# Recognition of a STAS/SEC14 domain-containing protein by a minibinder

The target was the STAS/SEC14 domain-containing protein from Smithella sp. SDB.

Target sequence: MDFLIKARLNSKVVIASVDGEWNKATFLLMRKKVINLLKNINARHLLLDVRHLKGKVSTMDFLKIAASGAFEVKLAAVYSENTNIEETVKFSRAEALNRGRLVKVFNDVAEAKEWLNFPELEYE

Starting binder sequence: MILVFRLSLNSISKLKKFLFFLVENIDAKSMSIKVKSPGFSTELERGDKELSLREHVSAKLALYEDDDDDDVDLDVEVTVELN

Co-folded model of the target and the binder:
């Protein structure tokens, strides 16, 4: 299996880069691992770099990370031209409001860092 | 100076003992920990100095918190930059 999680830990932010095939199994594995990291260092901000993922990625998957645990996480996801992100995702009205607070998707790392309010992060 | 440790371990408990041994015995400026297991690999870097090396190791081990401890094959590489 070729799934890789690269993580960089700042005291308030987990930066996670994932490489490999995105499917139900790898999503559940990644979510579990990332939530354990956030919990361990008591961080509530996640920069999730999906620029190298293969397979179809849904923004609902990001909300499941940000809003489904014992704590809420502000999640900035970074994609590239090669990432197959589902561009139309239907949300209930309540989910759309929560998504706007907790999850945002970017094609630029600098914008993601600014949205998380950590523009000084050393990550490219 | 950069030191690189490469070893194969057969349990998460042994990984824990090795990593805490390094923290207790090496005065490191930075540490990078790569662990490869069947079907899954992790790499963890310390992102700022406010997170101690012990906290960094604890976070790496948290990646395996829910995993079975026995009969795993782990290829471990730790890169240490000394003070």

Every structure and effect described here was predicted by computation, and none was measured.

## The strand pairing and its flanks

The first variant introduced p.Gly39Met and p.Thr42Phe into the starting binder, which served as the template, meaning the best design so far. Loop residue Gly39 had grazed target Met1, Asp2 and Phe3, and Thr42, in strand 3, had brushed target Leu4 and Ile5. The variant's predicted binding fell far short of the template's. No reliable complex emerged, and the two effects could not be separated.

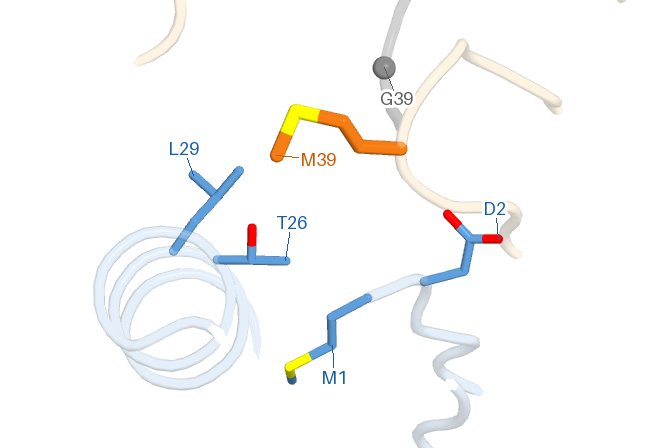
Binder p.Gly39Met near target Met1, Asp2, Thr26 and Leu29, with the old residue gray, the new one orange and target residues blue. These views use one predicted model apiece and draw its polar contacts as dashes; a bond that most other predictions lack is treated as absent in the text.

Next came p.Glu43Thr, p.Leu44Tyr and p.Leu51Tyr. Binder Glu43 had paired its backbone with target Ile5 and Ala7 and rested on Leu4 and Lys6, while the leucines together covered target Ala7, Leu9, Leu37 and Ile41. With these mutations, the binder was expected to attach far less firmly. Its placement was uncertain, but the tyrosines may have crowded that aliphatic patch.

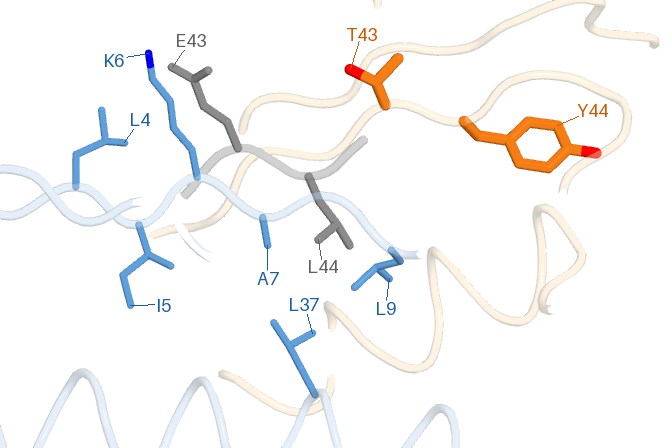
Binder p.Glu43Thr and p.Leu44Tyr, overlaid on the template's pose, with target Leu4, Lys6, Ala7, Leu9 and Leu37.

The pair p.Thr42Ile and p.Asp48Glu altered the lightly engaged threonine and a loop aspartate that lay against target Asn10 and hydrogen-bonded to the Ser11 backbone. Set against the template, its modelled binding was inferior. No dependable pose showed whether the bulkier strand residue or the longer acid was responsible.

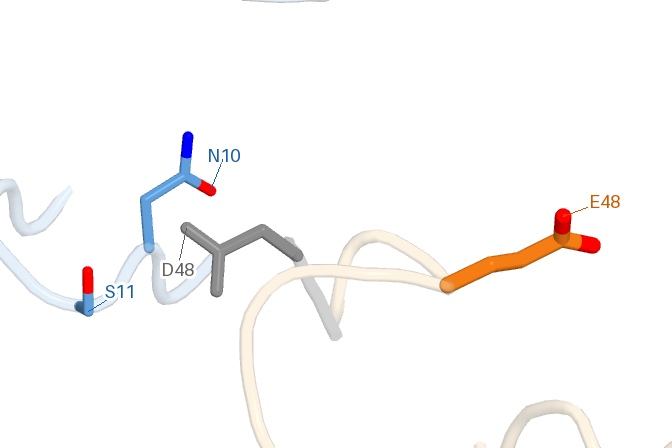
Binder p.Asp48Glu, overlaid on the template's pose, with target Asn10 and Ser11.

Another variant combined p.Phe40Leu, p.Glu55Met and p.Leu63Arg. Binder Phe40, in strand 3, had nestled among target Phe3, Ile5, Leu29 and Lys33. In binder helix 2, Glu55 had skimmed target Asn40, and Leu63 had leaned on target Lys33 and Leu37. The variant underperformed the template in predicted binding. Its contacts were unresolved, although losing an aromatic ring or placing arginine beside a lysine could each have been costly.

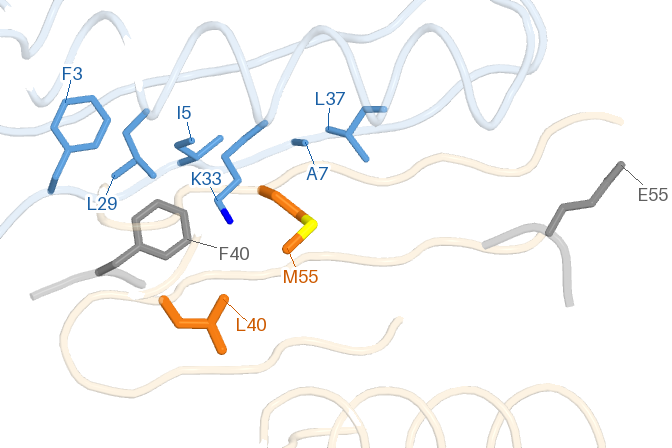
Binder p.Phe40Leu and p.Glu55Met, overlaid on the template's pose, with target Phe3, Ile5, Leu29, Lys33 and Leu37.

The mutations p.Glu43Asp, p.Glu45Leu and p.Asp67Asn all replaced acidic residues. Binder Glu43 had lain across target Leu4 and Lys6, while Glu45 and Asp67 formed salt bridges to target Arg8 and Lys33, respectively. This binder was predicted to hold much less firmly. It could not be placed reliably, and weaker attraction to those basic residues was one plausible cause.

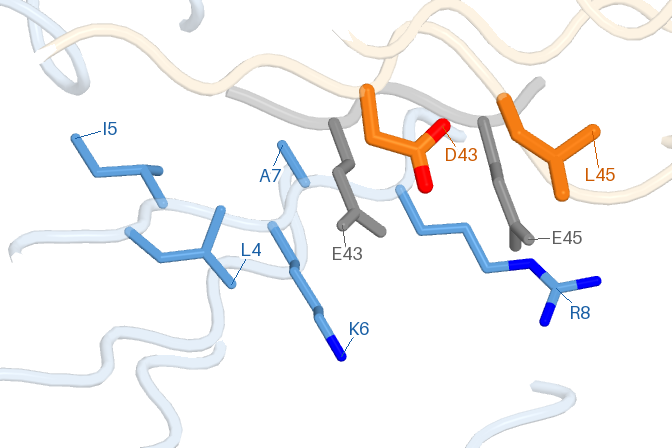
Binder p.Glu43Asp and p.Glu45Leu, overlaid on the template's pose, with target Leu4 through Arg8.

The single mutation p.Thr42Lys revisited the threonine beside target Leu4 and Ile5. Compared with the template, its computed binding was greatly inferior. No trustworthy pose resulted. Threonine favors extended backbones, but isoleucine does too and had appeared in a poorer variant, so compactness may also have mattered here.

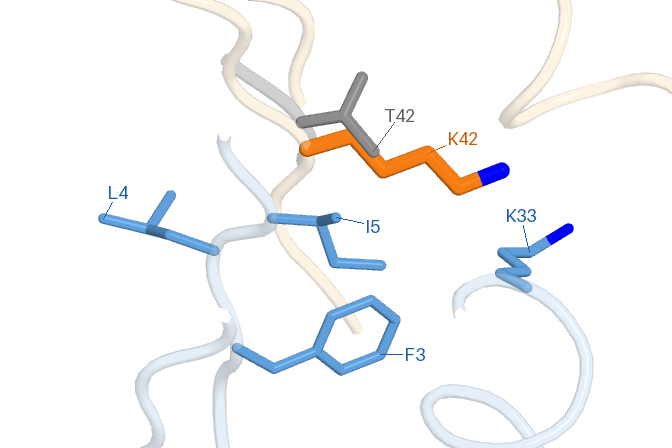
Binder p.Thr42Lys with target Phe3, Leu4, Ile5 and Lys33.

On its own, p.Leu44Tyr replaced the strand leucine that touched target Ala7, Leu9 and Leu37. Predicted binding trailed the template's by a wide margin. The complex was poorly defined, but a long, rigid ring with a polar tip probably fitted badly among these nonpolar side chains.

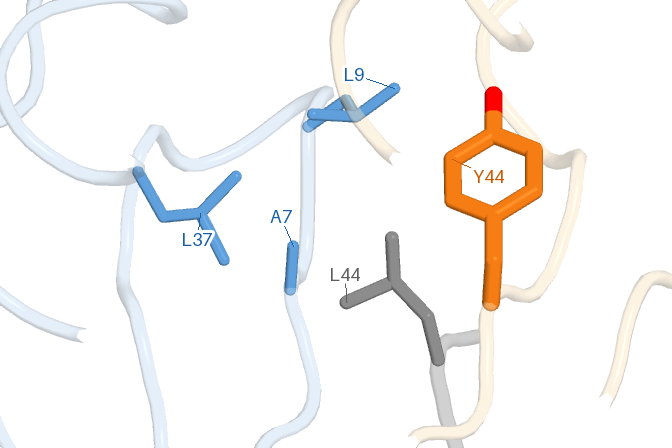
Binder p.Leu44Tyr with target Ala7, Leu9 and Leu37.

Together, p.Gly39Trp, p.Thr42Trp and p.Asp67Gln changed the small residues skirting the target's N-terminal segment and the aspartate paired with target Lys33. Carrying them, the binder was expected to attach far more weakly. No credible arrangement was found, leaving added bulk and lost charge as possible explanations.

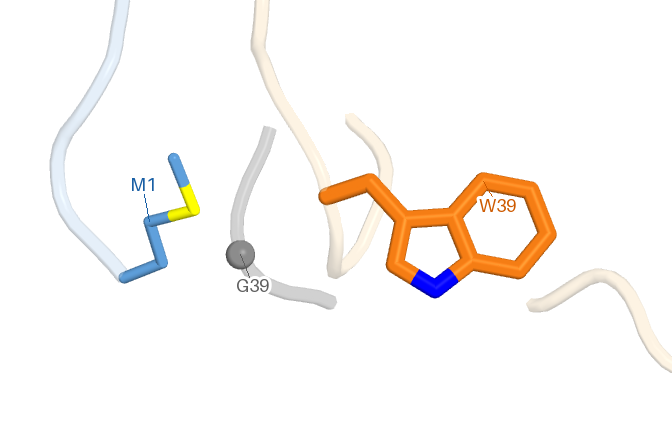
Binder p.Gly39Trp, overlaid on the template's pose, with target Met1.

## Around target Leu9 and Asn40

In helix 2, p.His56Tyr replaced a histidine at the fringe of target Leu9. Judged against the template, the variant's modelled binding was far superior, and it became the new template. Binder Tyr56 still only grazed that leucine. Binder Leu51 gained contact with target Ser11, and binder Ala62 lost a backbone hydrogen bond to target Asn36. These small shifts did not explain the gain, though the larger ring may have steadied the binder's own fold.

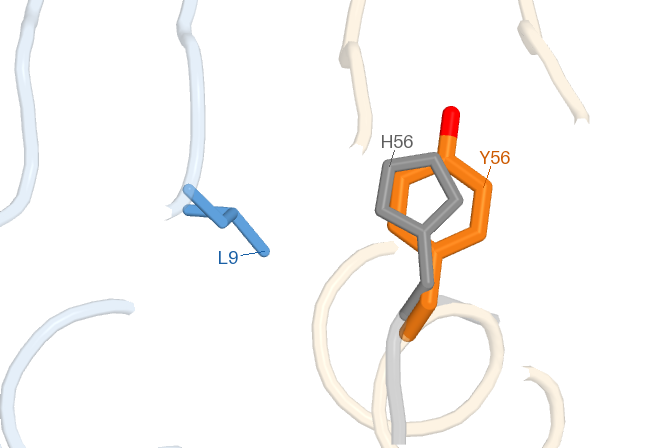
Binder p.His56Tyr with target Leu9.

Further along the helix, p.Ala62Ser added a hydroxyl to a residue resting on target Asn40. Predicted binding paralleled the template's, and the mutation was not adopted. Binder Ser62 kept that contact and restored the backbone hydrogen bond to target Asn36, suggesting that either small residue suited this polar surface.

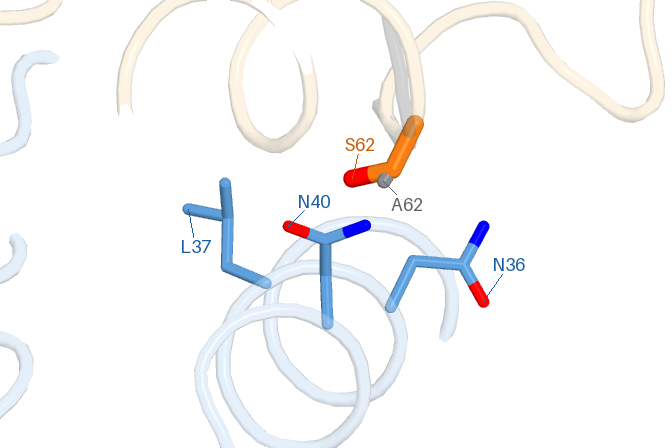
Binder p.Ala62Ser with target Asn36, Leu37 and Asn40.

The mutation p.Leu44Val shortened the side chain spanning target Ala7, Leu9 and Leu37. With it, the binder was predicted to attach less firmly. Valine no longer reached target Leu37, and binder Asp48 lost a backbone hydrogen bond with target Leu9, although binder Ala62 regained its bond to target Asn36. Reduced nonpolar contact may have been the cost in this particular template.

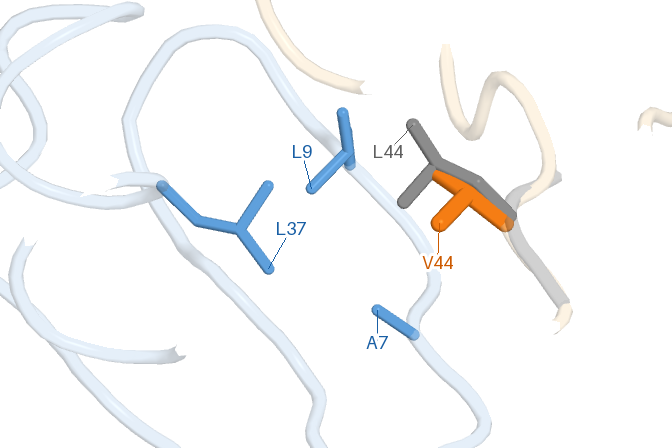
Binder p.Leu44Val with target Ala7, Leu9 and Leu37.

## Around target Phe3, Lys32 and Lys33

The next variant carried p.Phe40Tyr, p.Glu45Asp and p.Glu65Asp. Binder Phe40 had occupied the site around target Phe3 and Ile5, Glu45 had paired with target Arg8, and loop residue Glu65 had just reached target Asn36. Beside the template, its computed binding was much poorer. Binder Tyr40 lost target Ile5, Asp65 made no lasting contact, and Asp45 kept the salt bridge. Binder Gly47, Asp48 and Glu50 lost hydrogen bonds to target Leu9 and Ser11, perhaps because the shorter acid at position 45 pulled on their loop, though no variant isolated it.

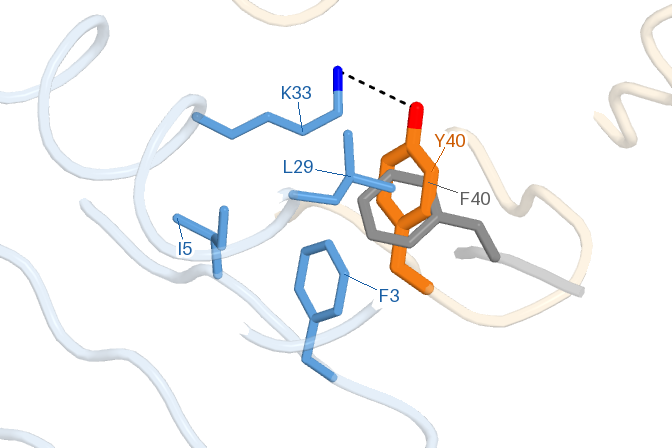
Binder p.Phe40Tyr with target Phe3, Ile5, Leu29 and Lys33.

Then came p.Ser41Ala, p.Tyr64Glu and p.Asp66Ser. Binder Ser41 had paired its backbone with target Phe3 and Ile5, Tyr64 had brushed target Lys33, and Asp66 had engaged target Lys32 and Asn36. Predicted binding roughly matched that of the template, which was retained. Binder Ala41 preserved the pairing, which needs no hydroxyl. Binder Ser66 gave up the salt bridge to target Lys32, and the loop at binder Gly47 and Asp48 shed hydrogen bonds. New salt bridges, from binder Asp67 to target Lys32 and binder Lys36 to target Asp2, may have compensated.

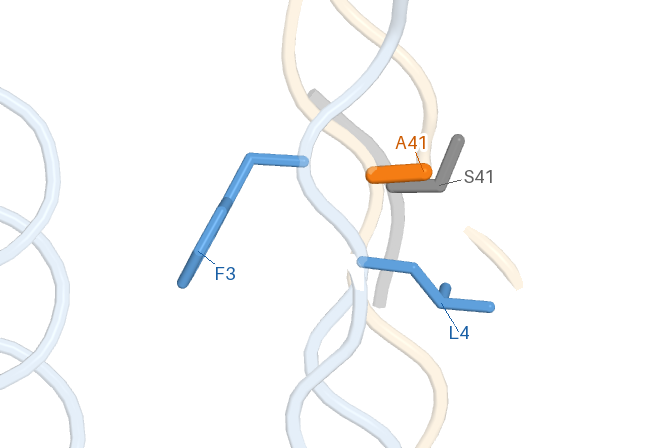
Binder p.Ser41Ala with target Phe3 and Leu4.

The pair p.Phe40Tyr and p.Ser58Asn changed the ring beside target Phe3 and Ile5 and a helix serine hydrogen-bonded to target Asn40. This binder was expected to attach more firmly, and it became the template. Binder Tyr40 traded contact with target Ile5 for a hydrogen bond to target Lys33, while binder Asn58 only skimmed target Asn40. The new bond may have helped, but tyrosine had also appeared in a much poorer variant, and neither mutation could be credited alone.

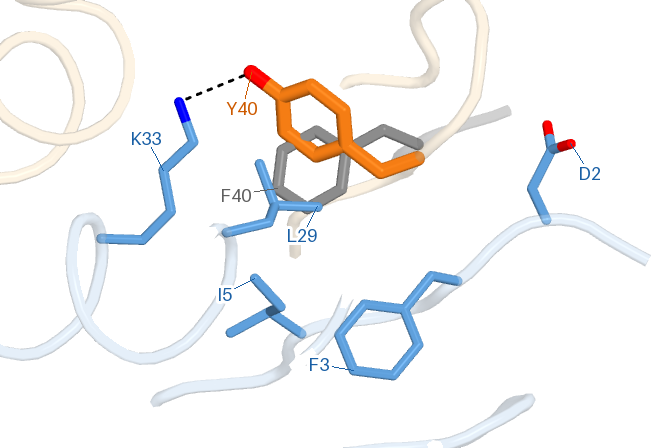
Binder p.Phe40Tyr with target Asp2, Phe3, Ile5, Leu29 and Lys33.

The mutation p.Asp67Arg reversed the charge of the loop residue bridged to target Lys33. Weighed against the template, its modelled binding was far inferior. The arginine found no stable partner, and binder Asp66 took up target Lys33 while losing its hydrogen bond to target Asn36. Repulsion from the target's adjacent lysines was a likely cause.

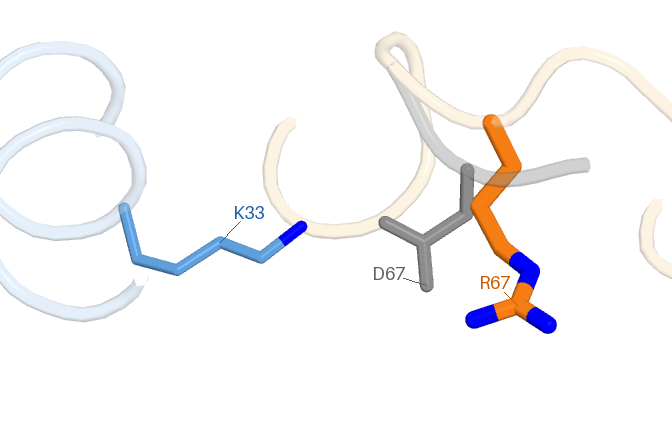
Binder p.Asp67Arg with target Lys33.

In strand 2, p.Ser37Met replaced a serine with no persistent target contact. The variant underperformed the template in predicted binding. Methionine was equally unengaged, and binder Asp48 lost its backbone hydrogen bond with target Leu9. Contacts at the mutated site offered no explanation.

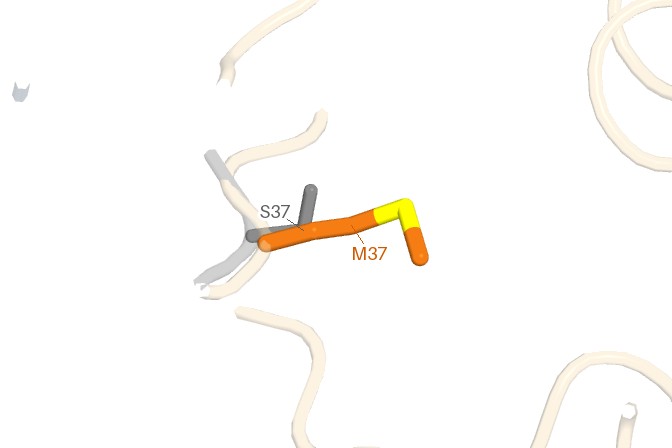
Binder p.Ser37Met, with no target residue close enough to be drawn.

## Binder strand 3, helix 2 and the loop between them

The reversion p.Tyr40Phe was combined with p.Leu44Val and p.Ala62Ser. Binder Tyr40 had hydrogen-bonded to target Lys33, Leu44 had reached target Leu37, and Ala62 had rested on target Asn40. Carrying all three, the binder was predicted to hold more firmly, and it became the template. Binder Phe40 recovered target Ile5, Val44 kept target Ala7 and Leu9, and Ser62 made a backbone hydrogen bond to target Asn36. The former contacts just named disappeared, as did hydrogen bonds from binder Asp48, Ala59 and Asp66, so the contacts did not readily explain the gain. Valine alone had been unfavorable and serine neutral, suggesting that either the reversion or the changed context mattered.

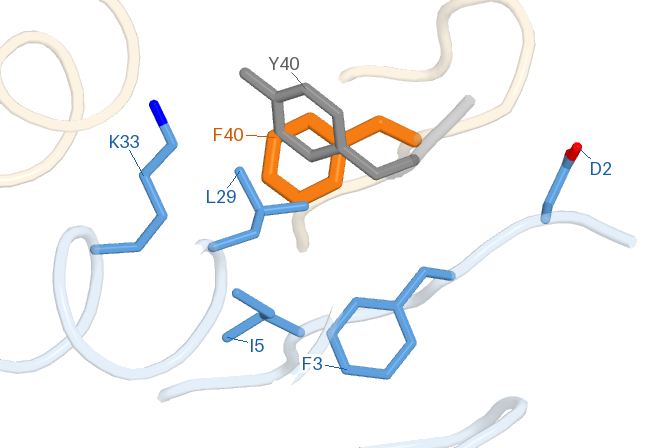
Binder p.Tyr40Phe with target Asp2, Phe3, Ile5, Leu29 and Lys33.

In the loop, p.Asp48Thr replaced the aspartate that touched target Asn10 and bonded to the Ser11 backbone. Set against the template, its computed binding was much weaker. Threonine kept the contact but lost the hydrogen bond, and gains elsewhere at target Asn40 and Lys33 did not make up the difference. Since glutamate had also appeared in a poorer variant, the site probably favored a carboxylate with aspartate's reach.

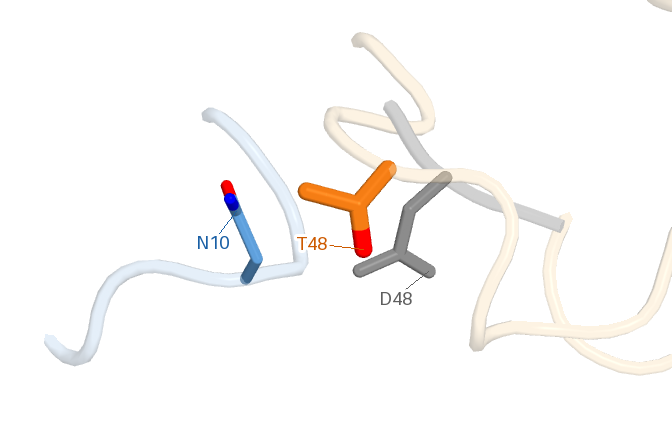
Binder p.Asp48Thr with target Asn10, the old binder overlaid on the new pose.

The mutations p.Val44Leu and p.Lys60Phe changed the valine on target Ala7 and Leu9 and a helix lysine with no sustained target contact. Predicted binding fell far below the template's. Binder Leu44 regained target Leu37, and the following loop added contacts with target Asn10 and Ser11, none of which explained the decline. Leucine had served in earlier templates, so Phe60 may have disturbed the binder, although it was never examined alone.

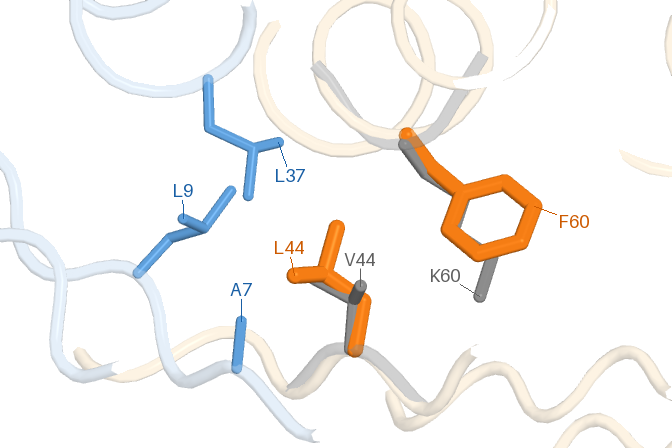
Binder p.Val44Leu and p.Lys60Phe with target Ala7, Leu9 and Leu37.

## The interface as a whole

The best design carried p.Leu44Val, p.His56Tyr, p.Ser58Asn and p.Ala62Ser. Its interface was modelled with confidence, and its predicted binding was far better than that of the starting binder.

Final binder sequence: MILVFRLSLNSISKLKKFLFFLVENIDAKSMSIKVKSPGFSTEVERGDKELSLREYVNAKLSLYEDDDDDDVDLDVEVTVELN

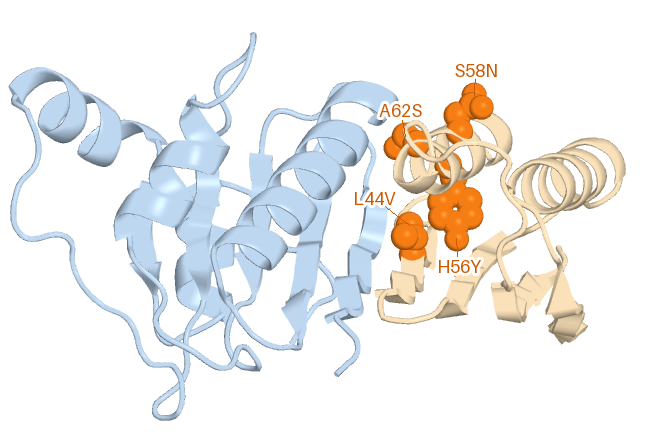
The final complex, with the target pale blue, the binder pale orange and side chains that differ from the start as orange spheres.

The predictions favored a binder that extended the target's sheet, with backbone hydrogen bonds from binder positions 39, 41, 43, 45 and 47 to the target strand between Phe3 and Leu9. Nonpolar side chains reinforced this pairing: an aromatic ring at binder position 40 by target Phe3 and Leu29, valine or leucine at 44, depending on context, by target Ala7 and Leu9, and leucines at 51 and 63 against target Ile41 and Leu37, respectively. Tyrosine at binder position 56 was the only improvement traced to a single mutation, despite its slight contact, and position 62 accepted alanine or serine.

Around this core, the predictions favored acidic binder residues: Glu45 by target Arg8, Asp48 at the target Ser11 backbone, and Asp66 and Asp67 near target Lys32 and Lys33. They disfavored lysine at binder position 42, tyrosine at 44, threonine at 48, arginine at 67 and, less strongly, methionine at 37. Bulky nonpolar residues at 39, 42 and 60 also looked best avoided, although that evidence came only from combined mutations.